The target is an SHSP domain-containing protein from Aspergillus.

Target sequence: MHPRFRSFYHSHDSTSFTPPVDIFVTATQTIIHASLPGAQRSDLSVTYDASRSMLRMAGVVHRPGVDEEMYKALLIGERGHHLGVFEREVPISHNVAVEGIQARLVDGVLRVALPKVEGEVQQTDEMEEMEKEGASNELNIDGKEEEREVEDEVEGEYVKVDIQ

Starting nanobody, numbered sequentially along its chain: QVQLVESGGGLVQAGGTLKLSCAASGSSGIIYAMAWYRQAPGKQRELVASIYINGVIDYADSVKGRFTISKDNAENTLYLRMNSLKPEDTAVYYCKADVYLGGNYYAYWGQGTQVTVSS

This is the structural model for those sequences.
Amino acid sequence: MHPRFRSFYHSHDSTSFTPPVDIFVTATQTIIHASLPGAQRSDLSVTYDASRSMLRMAGVVHRPGVDEEMYKALLIGERGHHLGVFEREVPISHNVAVEGIQARLVDGVLRVALPKVEGEVQQTDEMEEMEKEGASNELNIDGKEEEREVEDEVEGEYVKVDIQ
Amino acid sequence: QVQLVESGGGLVQAGGTLKLSCAASGSSGIIYAMAWYRQAPGKQRELVASIYINGVIDYADSVKGRFTISKDNAENTLYLRMNSLKPEDTAVYYCKADVYLGGNYYAYWGQGTQVTVSS
């Protein structure tokens, strides 16, 4: 039995791959598009590590519509280069408004938007406690929790982004 | 694959000026962004300014109008001109380079240079 054929057969069960990624940087945000044809939202993970300034996109992509019986009938698996487990980390060199990070899976493309911290333009009003005079670095992100729509969970230094 | 060496730090009185330099060496990949970060004792490292290969520049609010980031592509050197320095600017300043190499993304850091602003 040819080793390559056996390896190829097993690769479809535990293969890793590297999805292509486009990165766009504008005056207001970074946008990242990852090509993940066949991906399901529930199998993907997007997290932002503020301490390392790294975006992590990870997950698994299965063959769509292929159950165990059909998989056993797999003869040629060229799509293996686009399936399996993946992880990509991308460094981000601007302050990210963490509560504003958005991720969407559309037409097999995972689209992540990382907005830059806006000035405290608005909240002038609040007058209340005054001024977020800001001890330097955790001010904007901490004081800006956009509760409702942001399903982010802060776990230590990581922020999980809900994929829509 | 990319080495970053910062210089230009030192002791300066409040209101003074310093210019930091970061020489990048190594011939691997595409450096698509460079940045200055700083870390004061007991604090988290924070972004000061960044410049992307497409010309986009960002500054932390606390340094806008006082600091200017620039890059000399011929010398592959990143600069930070710091004017109107305040005691709160006291920190170790680090150079960072974001690199695309071999299909992967990497962040490289320099060793840092101390800036101390006395009142």

Every structure and outcome here is a computed prediction, not a measurement.

Do the nanobody mutations Tyr52→Trp and Asn54→Val, both in CDR2, raise predicted binding?

Result: They don't; predicted binding falls sharply. In the starting design, our first template, Tyr52 rests on target Val25 and Ser93 and hydrogen-bonds to the Ser93 backbone, while Asn54 bonds to the Val25 backbone. Valine's side chain cannot hydrogen-bond and tryptophan may not fit, but no reliable complex emerges to show this.

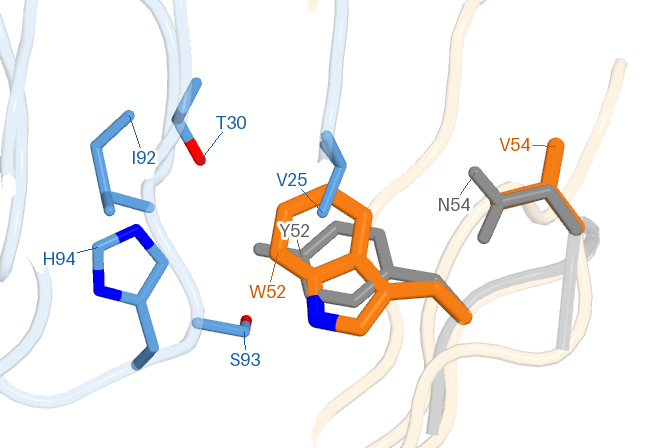
Tyr52→Trp and Asn54→Val overlaid near target Val25 and Ser93, with old side chains gray, new ones orange and target residues blue. In every panel, a dashed line is a polar contact in that particular model; some don't hold up in repeat predictions, and the text doesn't count them.

Which way does predicted affinity move with Tyr32→Asp in CDR1 and Ser50→Glu in CDR2?

Result: Far downward, and the modelled placement becomes uncertain. The template's Tyr32 grazes target Val90 and Pro91, and its Ser50 hydrogen-bonds to the backbone of target Ser93. Two acids plausibly suit these uncharged surroundings poorly.

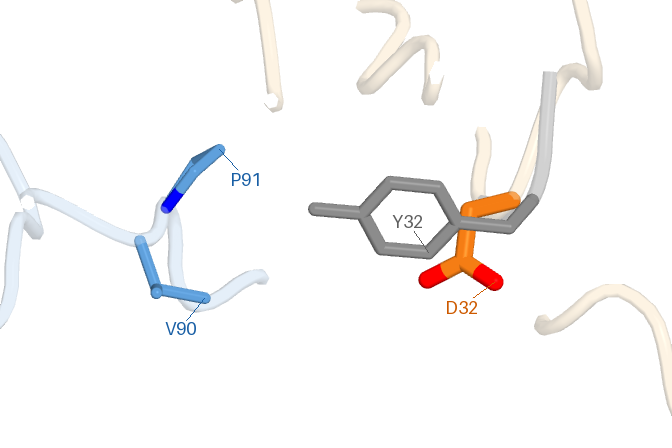
Tyr32→Asp overlaid beside target Val90 and Pro91.

Would you expect a design with Lys96→His and Asp98→Trp in CDR3 to bind less or more avidly than the template?

Result: Much less avidly, by prediction, with no dependable docking. Both original residues hydrogen-bond to target Ser93, and Asp98 also lies against target Pro91. Rings may disrupt this polar arrangement.

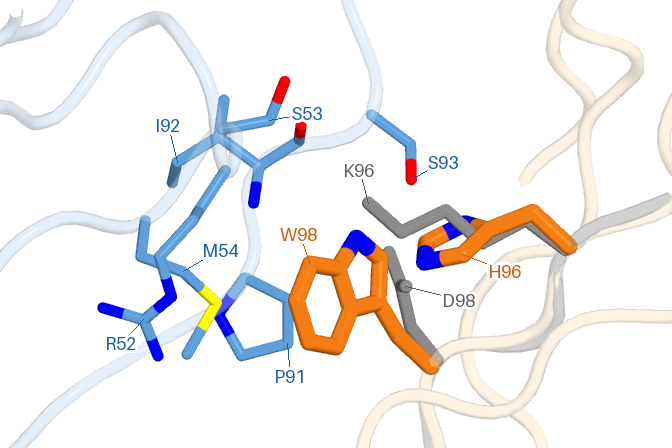
Lys96→His and Asp98→Trp overlaid near target Pro91 and Ser93.

Do Tyr52→Ile and Ala107→Pro raise predicted binding?

Result: They don't; they lower it greatly, leaving the modelled complex in doubt. Isoleucine lacks the hydroxyl that reaches target Ser93. Proline might also distort CDR3 where Ala107 meets target Pro91.

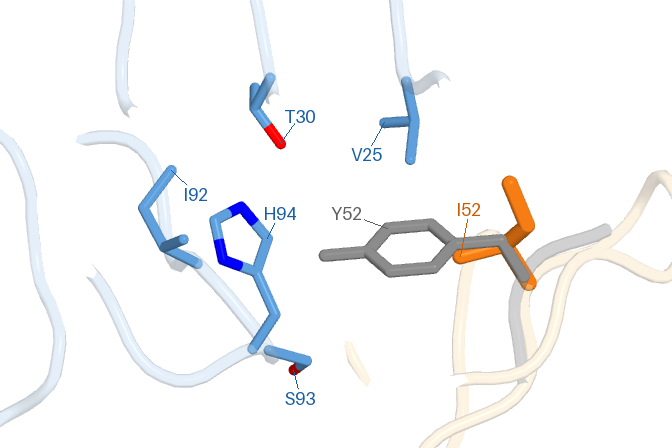
Tyr52→Ile overlaid near target Val25 and Ser93.

Where does predicted affinity go with Asn104→Ser and Tyr105→Phe in CDR3?

Result: Upward in the prediction, and this design becomes the template. Binder position 104 only brushes target Arg88, before and after. The nanobody shifts, and Phe105 keeps tyrosine's contacts with target Ile23, Arg88, Val90 and Pro91 while adding Val21. Shedding the hydroxyl probably suits this largely hydrophobic patch, though neither mutation is tested alone.

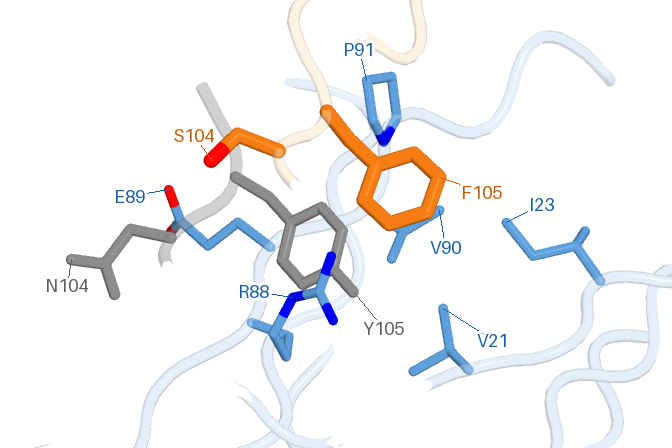
Asn104→Ser and Tyr105→Phe with target Val21, Ile23, Arg88 and Val90.

With Gly55→Thr and Gly103→Lys, is the nanobody expected to bind less or more avidly?

Result: Much less avidly, the prediction says, and its position is unresolved. In the template, Gly55 of CDR2 has no lasting target contact, while Gly103 bonds through its backbone to target Arg88. Either glycine may permit a needed loop shape, or lysine may repel the arginine.

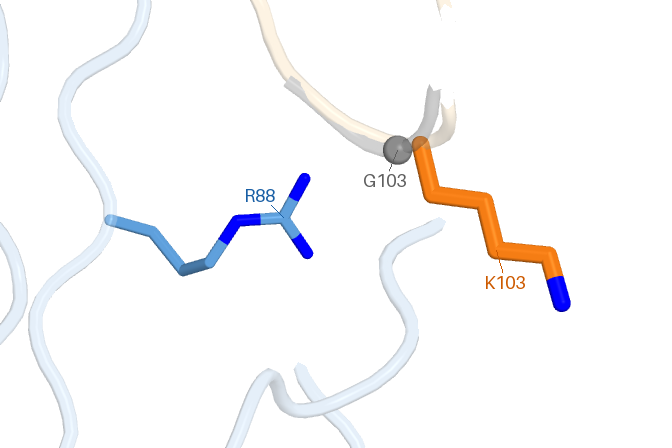
Gly103→Lys overlaid beside target Arg88.

Can you say whether Asn54→Gln and Asp98→Gly raise predicted binding?

Result: They don't; predicted binding drops steeply, without a trustworthy structure. Glycine removes the side chain that bonds to target Ser93, and the longer glutamine may overshoot the backbone of target Val25.

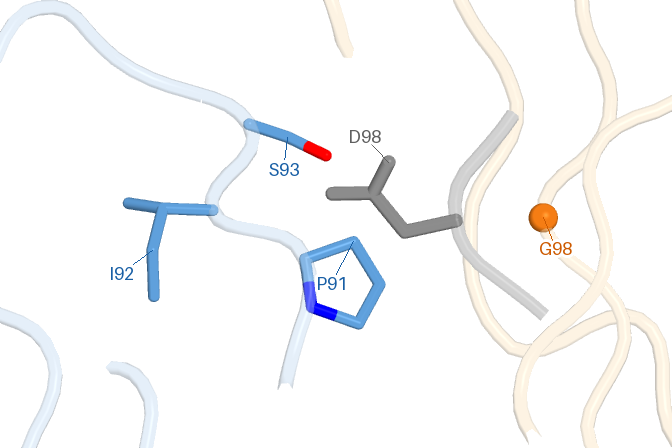
Asp98→Gly with target Pro91, Ile92 and Ser93.

In which direction do Ser50→Glu and Gly103→Ala take computed affinity?

Result: Steeply downward, with no clear binding mode predicted. Alanine could in principle keep the backbone bond to target Arg88. Suspicion falls more on glutamate, which again replaces a small side chain nestled against target Ser93.

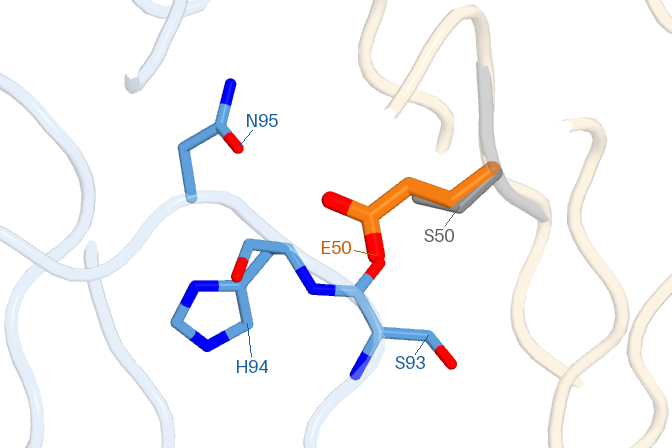
Ser50→Glu overlaid near target Ser93, His94 and Asn95.

Should we expect less or more avid binding from Ser50→Leu with Phe105→Gly?

Result: Far less avid, as modelled. Leu50 touches target Ser93 and His94 but loses serine's hydrogen bond, and Gly105 leaves the hydrophobic patch almost bare. As the nanobody moves, its Tyr52 and Lys96 lose their bonds to target Ser93, and its framework Leu47 leaves target His94.

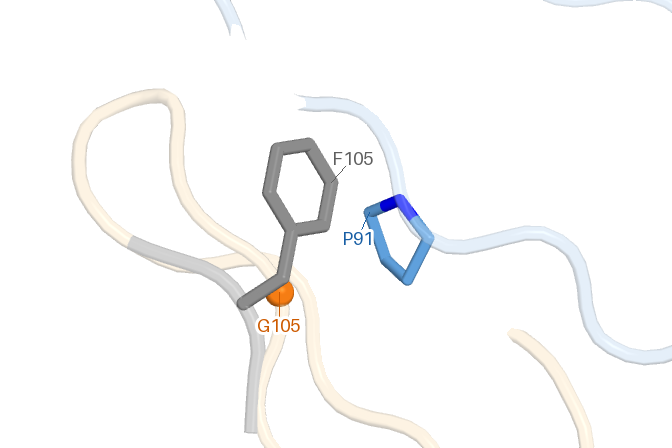
Phe105→Gly near target Pro91, with the earlier binder superimposed on the new pose.

Do Tyr32→Phe and the CDR2 mutation Asp58→Asn raise predicted binding?

Result: They do, and this design is the new template. In a shifted complex, Phe32 settles onto target Pro91, while binder Ala107 comes off it. Asn58 trades a salt bridge with target Lys116 for a hydrogen bond and leans on target His94. Better packing may explain the gain, but either mutation could be responsible.

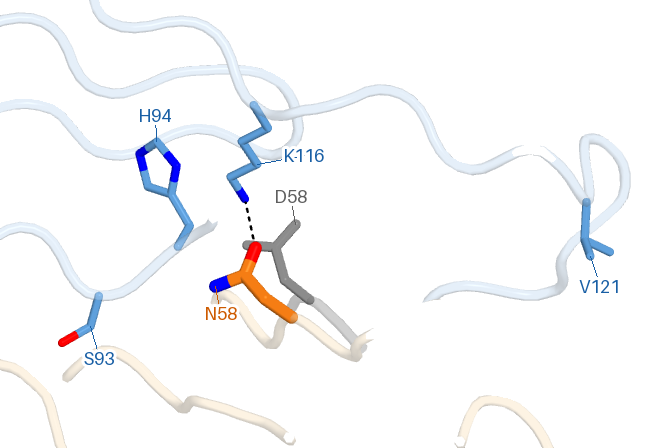
Asp58→Asn with target His94 and Lys116.

Which way does modelled affinity move with Phe32→Leu and Lys96→Pro?

Result: A long way down in the prediction. Neither new residue holds onto the target, so the ring contact with target Pro91 and lysine's bond to target Ser93 disappear. The nanobody repositions, and a new hydrogen bond from its Tyr37 to target Ser53 evidently fails to compensate.

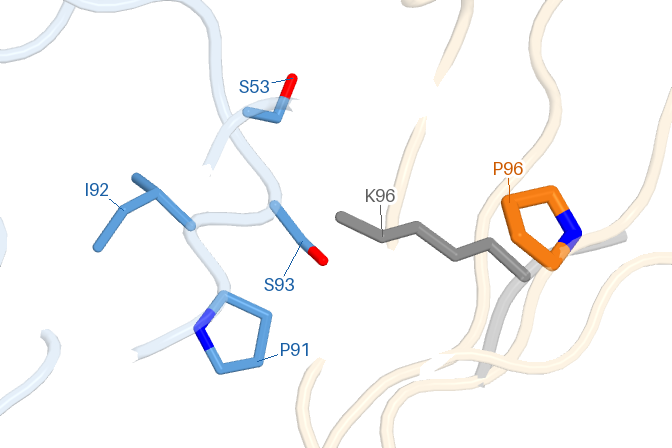
Lys96→Pro with target Ser53, Pro91 and Ser93.

Is a design with Tyr52→Ser and Val56→Leu predicted to bind less or more avidly than the template?

Result: Much less avidly, and the computed arrangement is unreliable. Serine is probably too short to span target Val25 and Ser93 as tyrosine does. Leucine may also crowd the spot where Val56 meets target Val25 and Thr26.

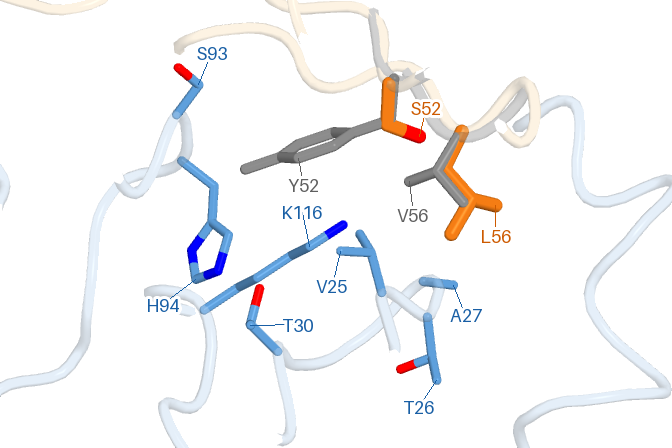
Tyr52→Ser and Val56→Leu overlaid near target Val25, Thr26 and Ser93.

Would you say Gly103→Tyr and Ser104→Thr raise predicted binding?

Result: They don't; predicted binding declines. Both positions keep their contacts with target Arg88, yet binder Lys96 loses its bond to target Ser93. The local contacts do not explain why.

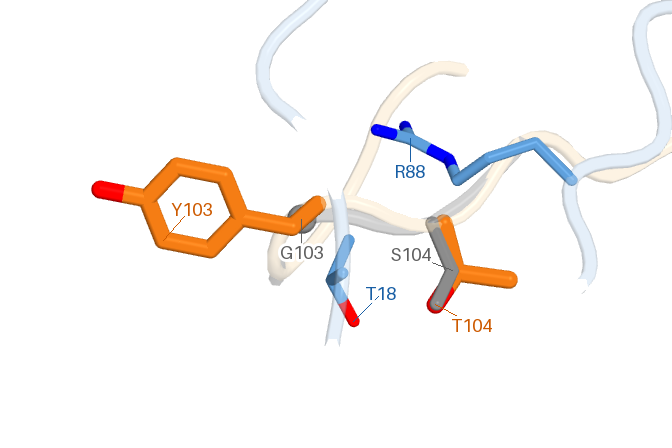
Gly103→Tyr and Ser104→Thr with target Thr18 and Arg88.

Where do Phe32→Leu and Asn58→Asp send predicted affinity?

Result: Sharply downward, as computed. Asp58 restores the salt bridge to target Lys116 and still touches target His94, but Leu32 loses hold of target Pro91. Since earlier templates tolerate Asp58, the missing ring is the likelier cause.

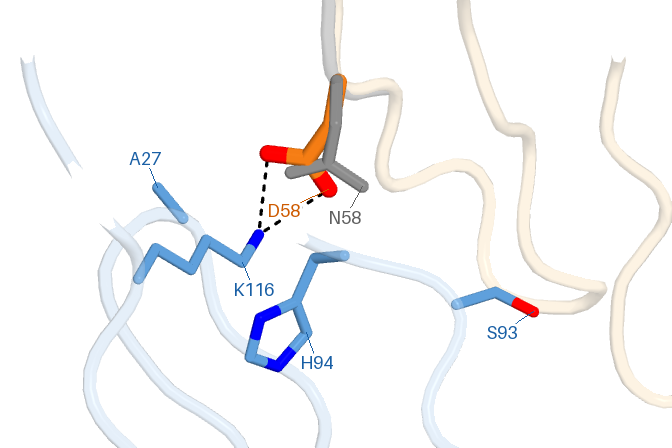
Asn58→Asp with target His94 and Lys116.

May I ask whether Phe105→Pro with Tyr106→Trp makes predicted binding less or more avid?

Result: Far less avid, in a modelled complex that shifts. Pro105 retains target Val90 and Pro91 but gives up Val21, Ile23 and Arg88, suggesting it is too small for the patch. Trp106, like the tyrosine before it, merely skims target Pro91.

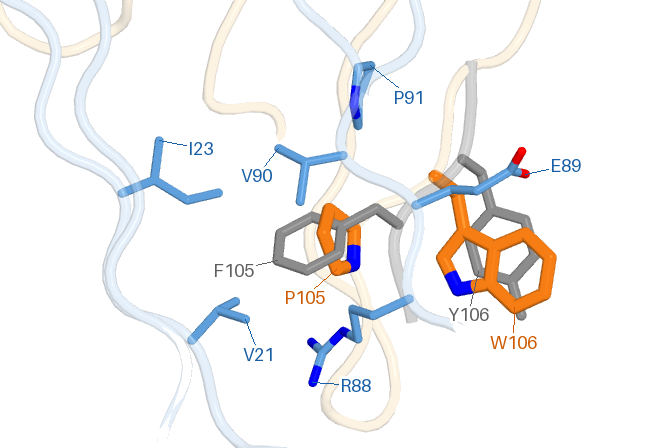
Phe105→Pro and Tyr106→Trp with target Val21, Ile23, Val90 and Pro91.

Do Tyr52→Ser and Phe105→Ile raise predicted binding?

Result: They don't; it falls heavily, and no convincing complex is predicted. One lost ring covers target Val25 and Ser93 in the template, the other the patch around target Ile23. With both gone, we cannot tell whether isoleucine alone would serve.

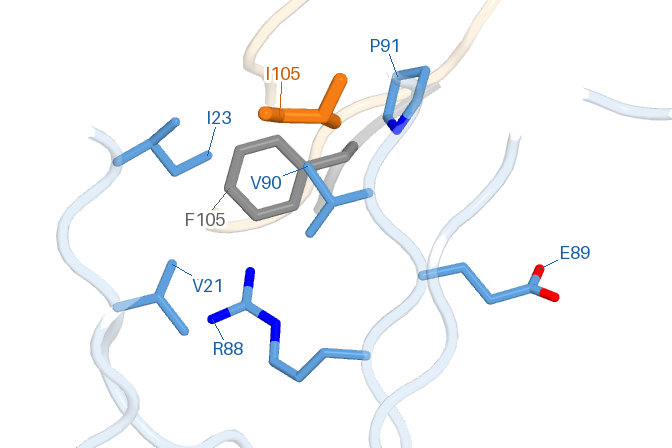
Phe105→Ile overlaid near target Val21, Ile23 and Val90.

In which direction does predicted affinity move with Leu101→Ile and Gly103→Ser in CDR3?

Result: Nowhere much; the prediction stays about level, and the template stands. Binder position 101 has no persistent target contact with either side chain. Ser103 keeps the backbone bond to target Arg88, so glycine appears dispensable there.

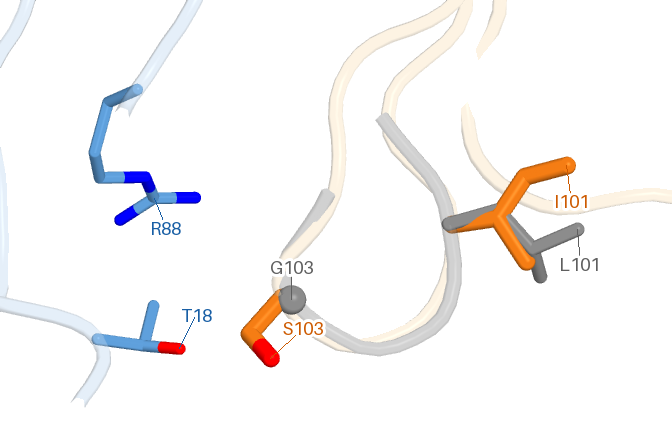
Leu101→Ile and Gly103→Ser with target Thr18 and Arg88.

The best design overall carries Tyr32→Phe, Asp58→Asn, Asn104→Ser and Tyr105→Phe. It is predicted to bind far better than the starting nanobody, through a confidently modelled interface.

Final sequence: QVQLVESGGGLVQAGGTLKLSCAASGSSGIIFAMAWYRQAPGKQRELVASIYINGVINYADSVKGRFTISKDNAENTLYLRMNSLKPEDTAVYYCKADVYLGGSFYAYWGQGTQVTVSS

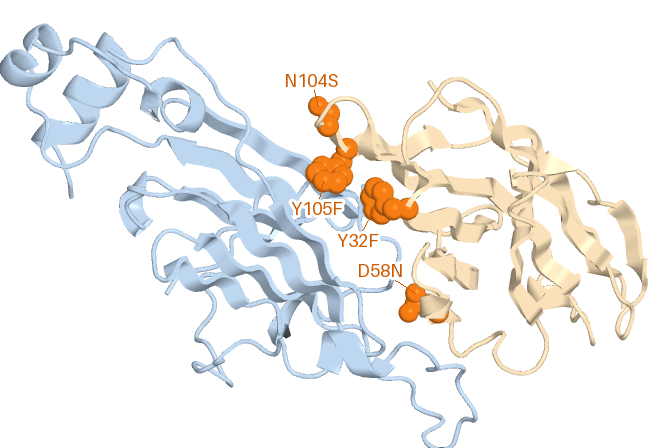
The final complex, with the target pale blue, the binder pale orange and side chains that differ from the start as orange spheres.

What, then, does this target want? The predictions favor aromatic rings at three binder positions: phenylalanine at 105 across target Val21, Ile23, Arg88, Val90 and Pro91, phenylalanine at 32 against Pro91, and tyrosine at 52 over Val25 and Ser93. They also favor surrounding target Ser93 with hydrogen bonds from binder Ser50, Tyr52, Lys96 and Asp98, with Leu47 packed alongside.

Elsewhere, the favored binder has Asn54 bonding to the backbone of target Val25, Val56 resting nearby, and Asn58 meeting target Lys116 without needing a salt bridge. Glycine or serine suits binder position 103, whose backbone holds target Arg88.

Because the mutations come in pairs, individual preferences remain inferences. On balance, the predictions argue against removing those three rings, enlarging positions 50 or 103, or replacing the side chains that hydrogen-bond to target Ser93.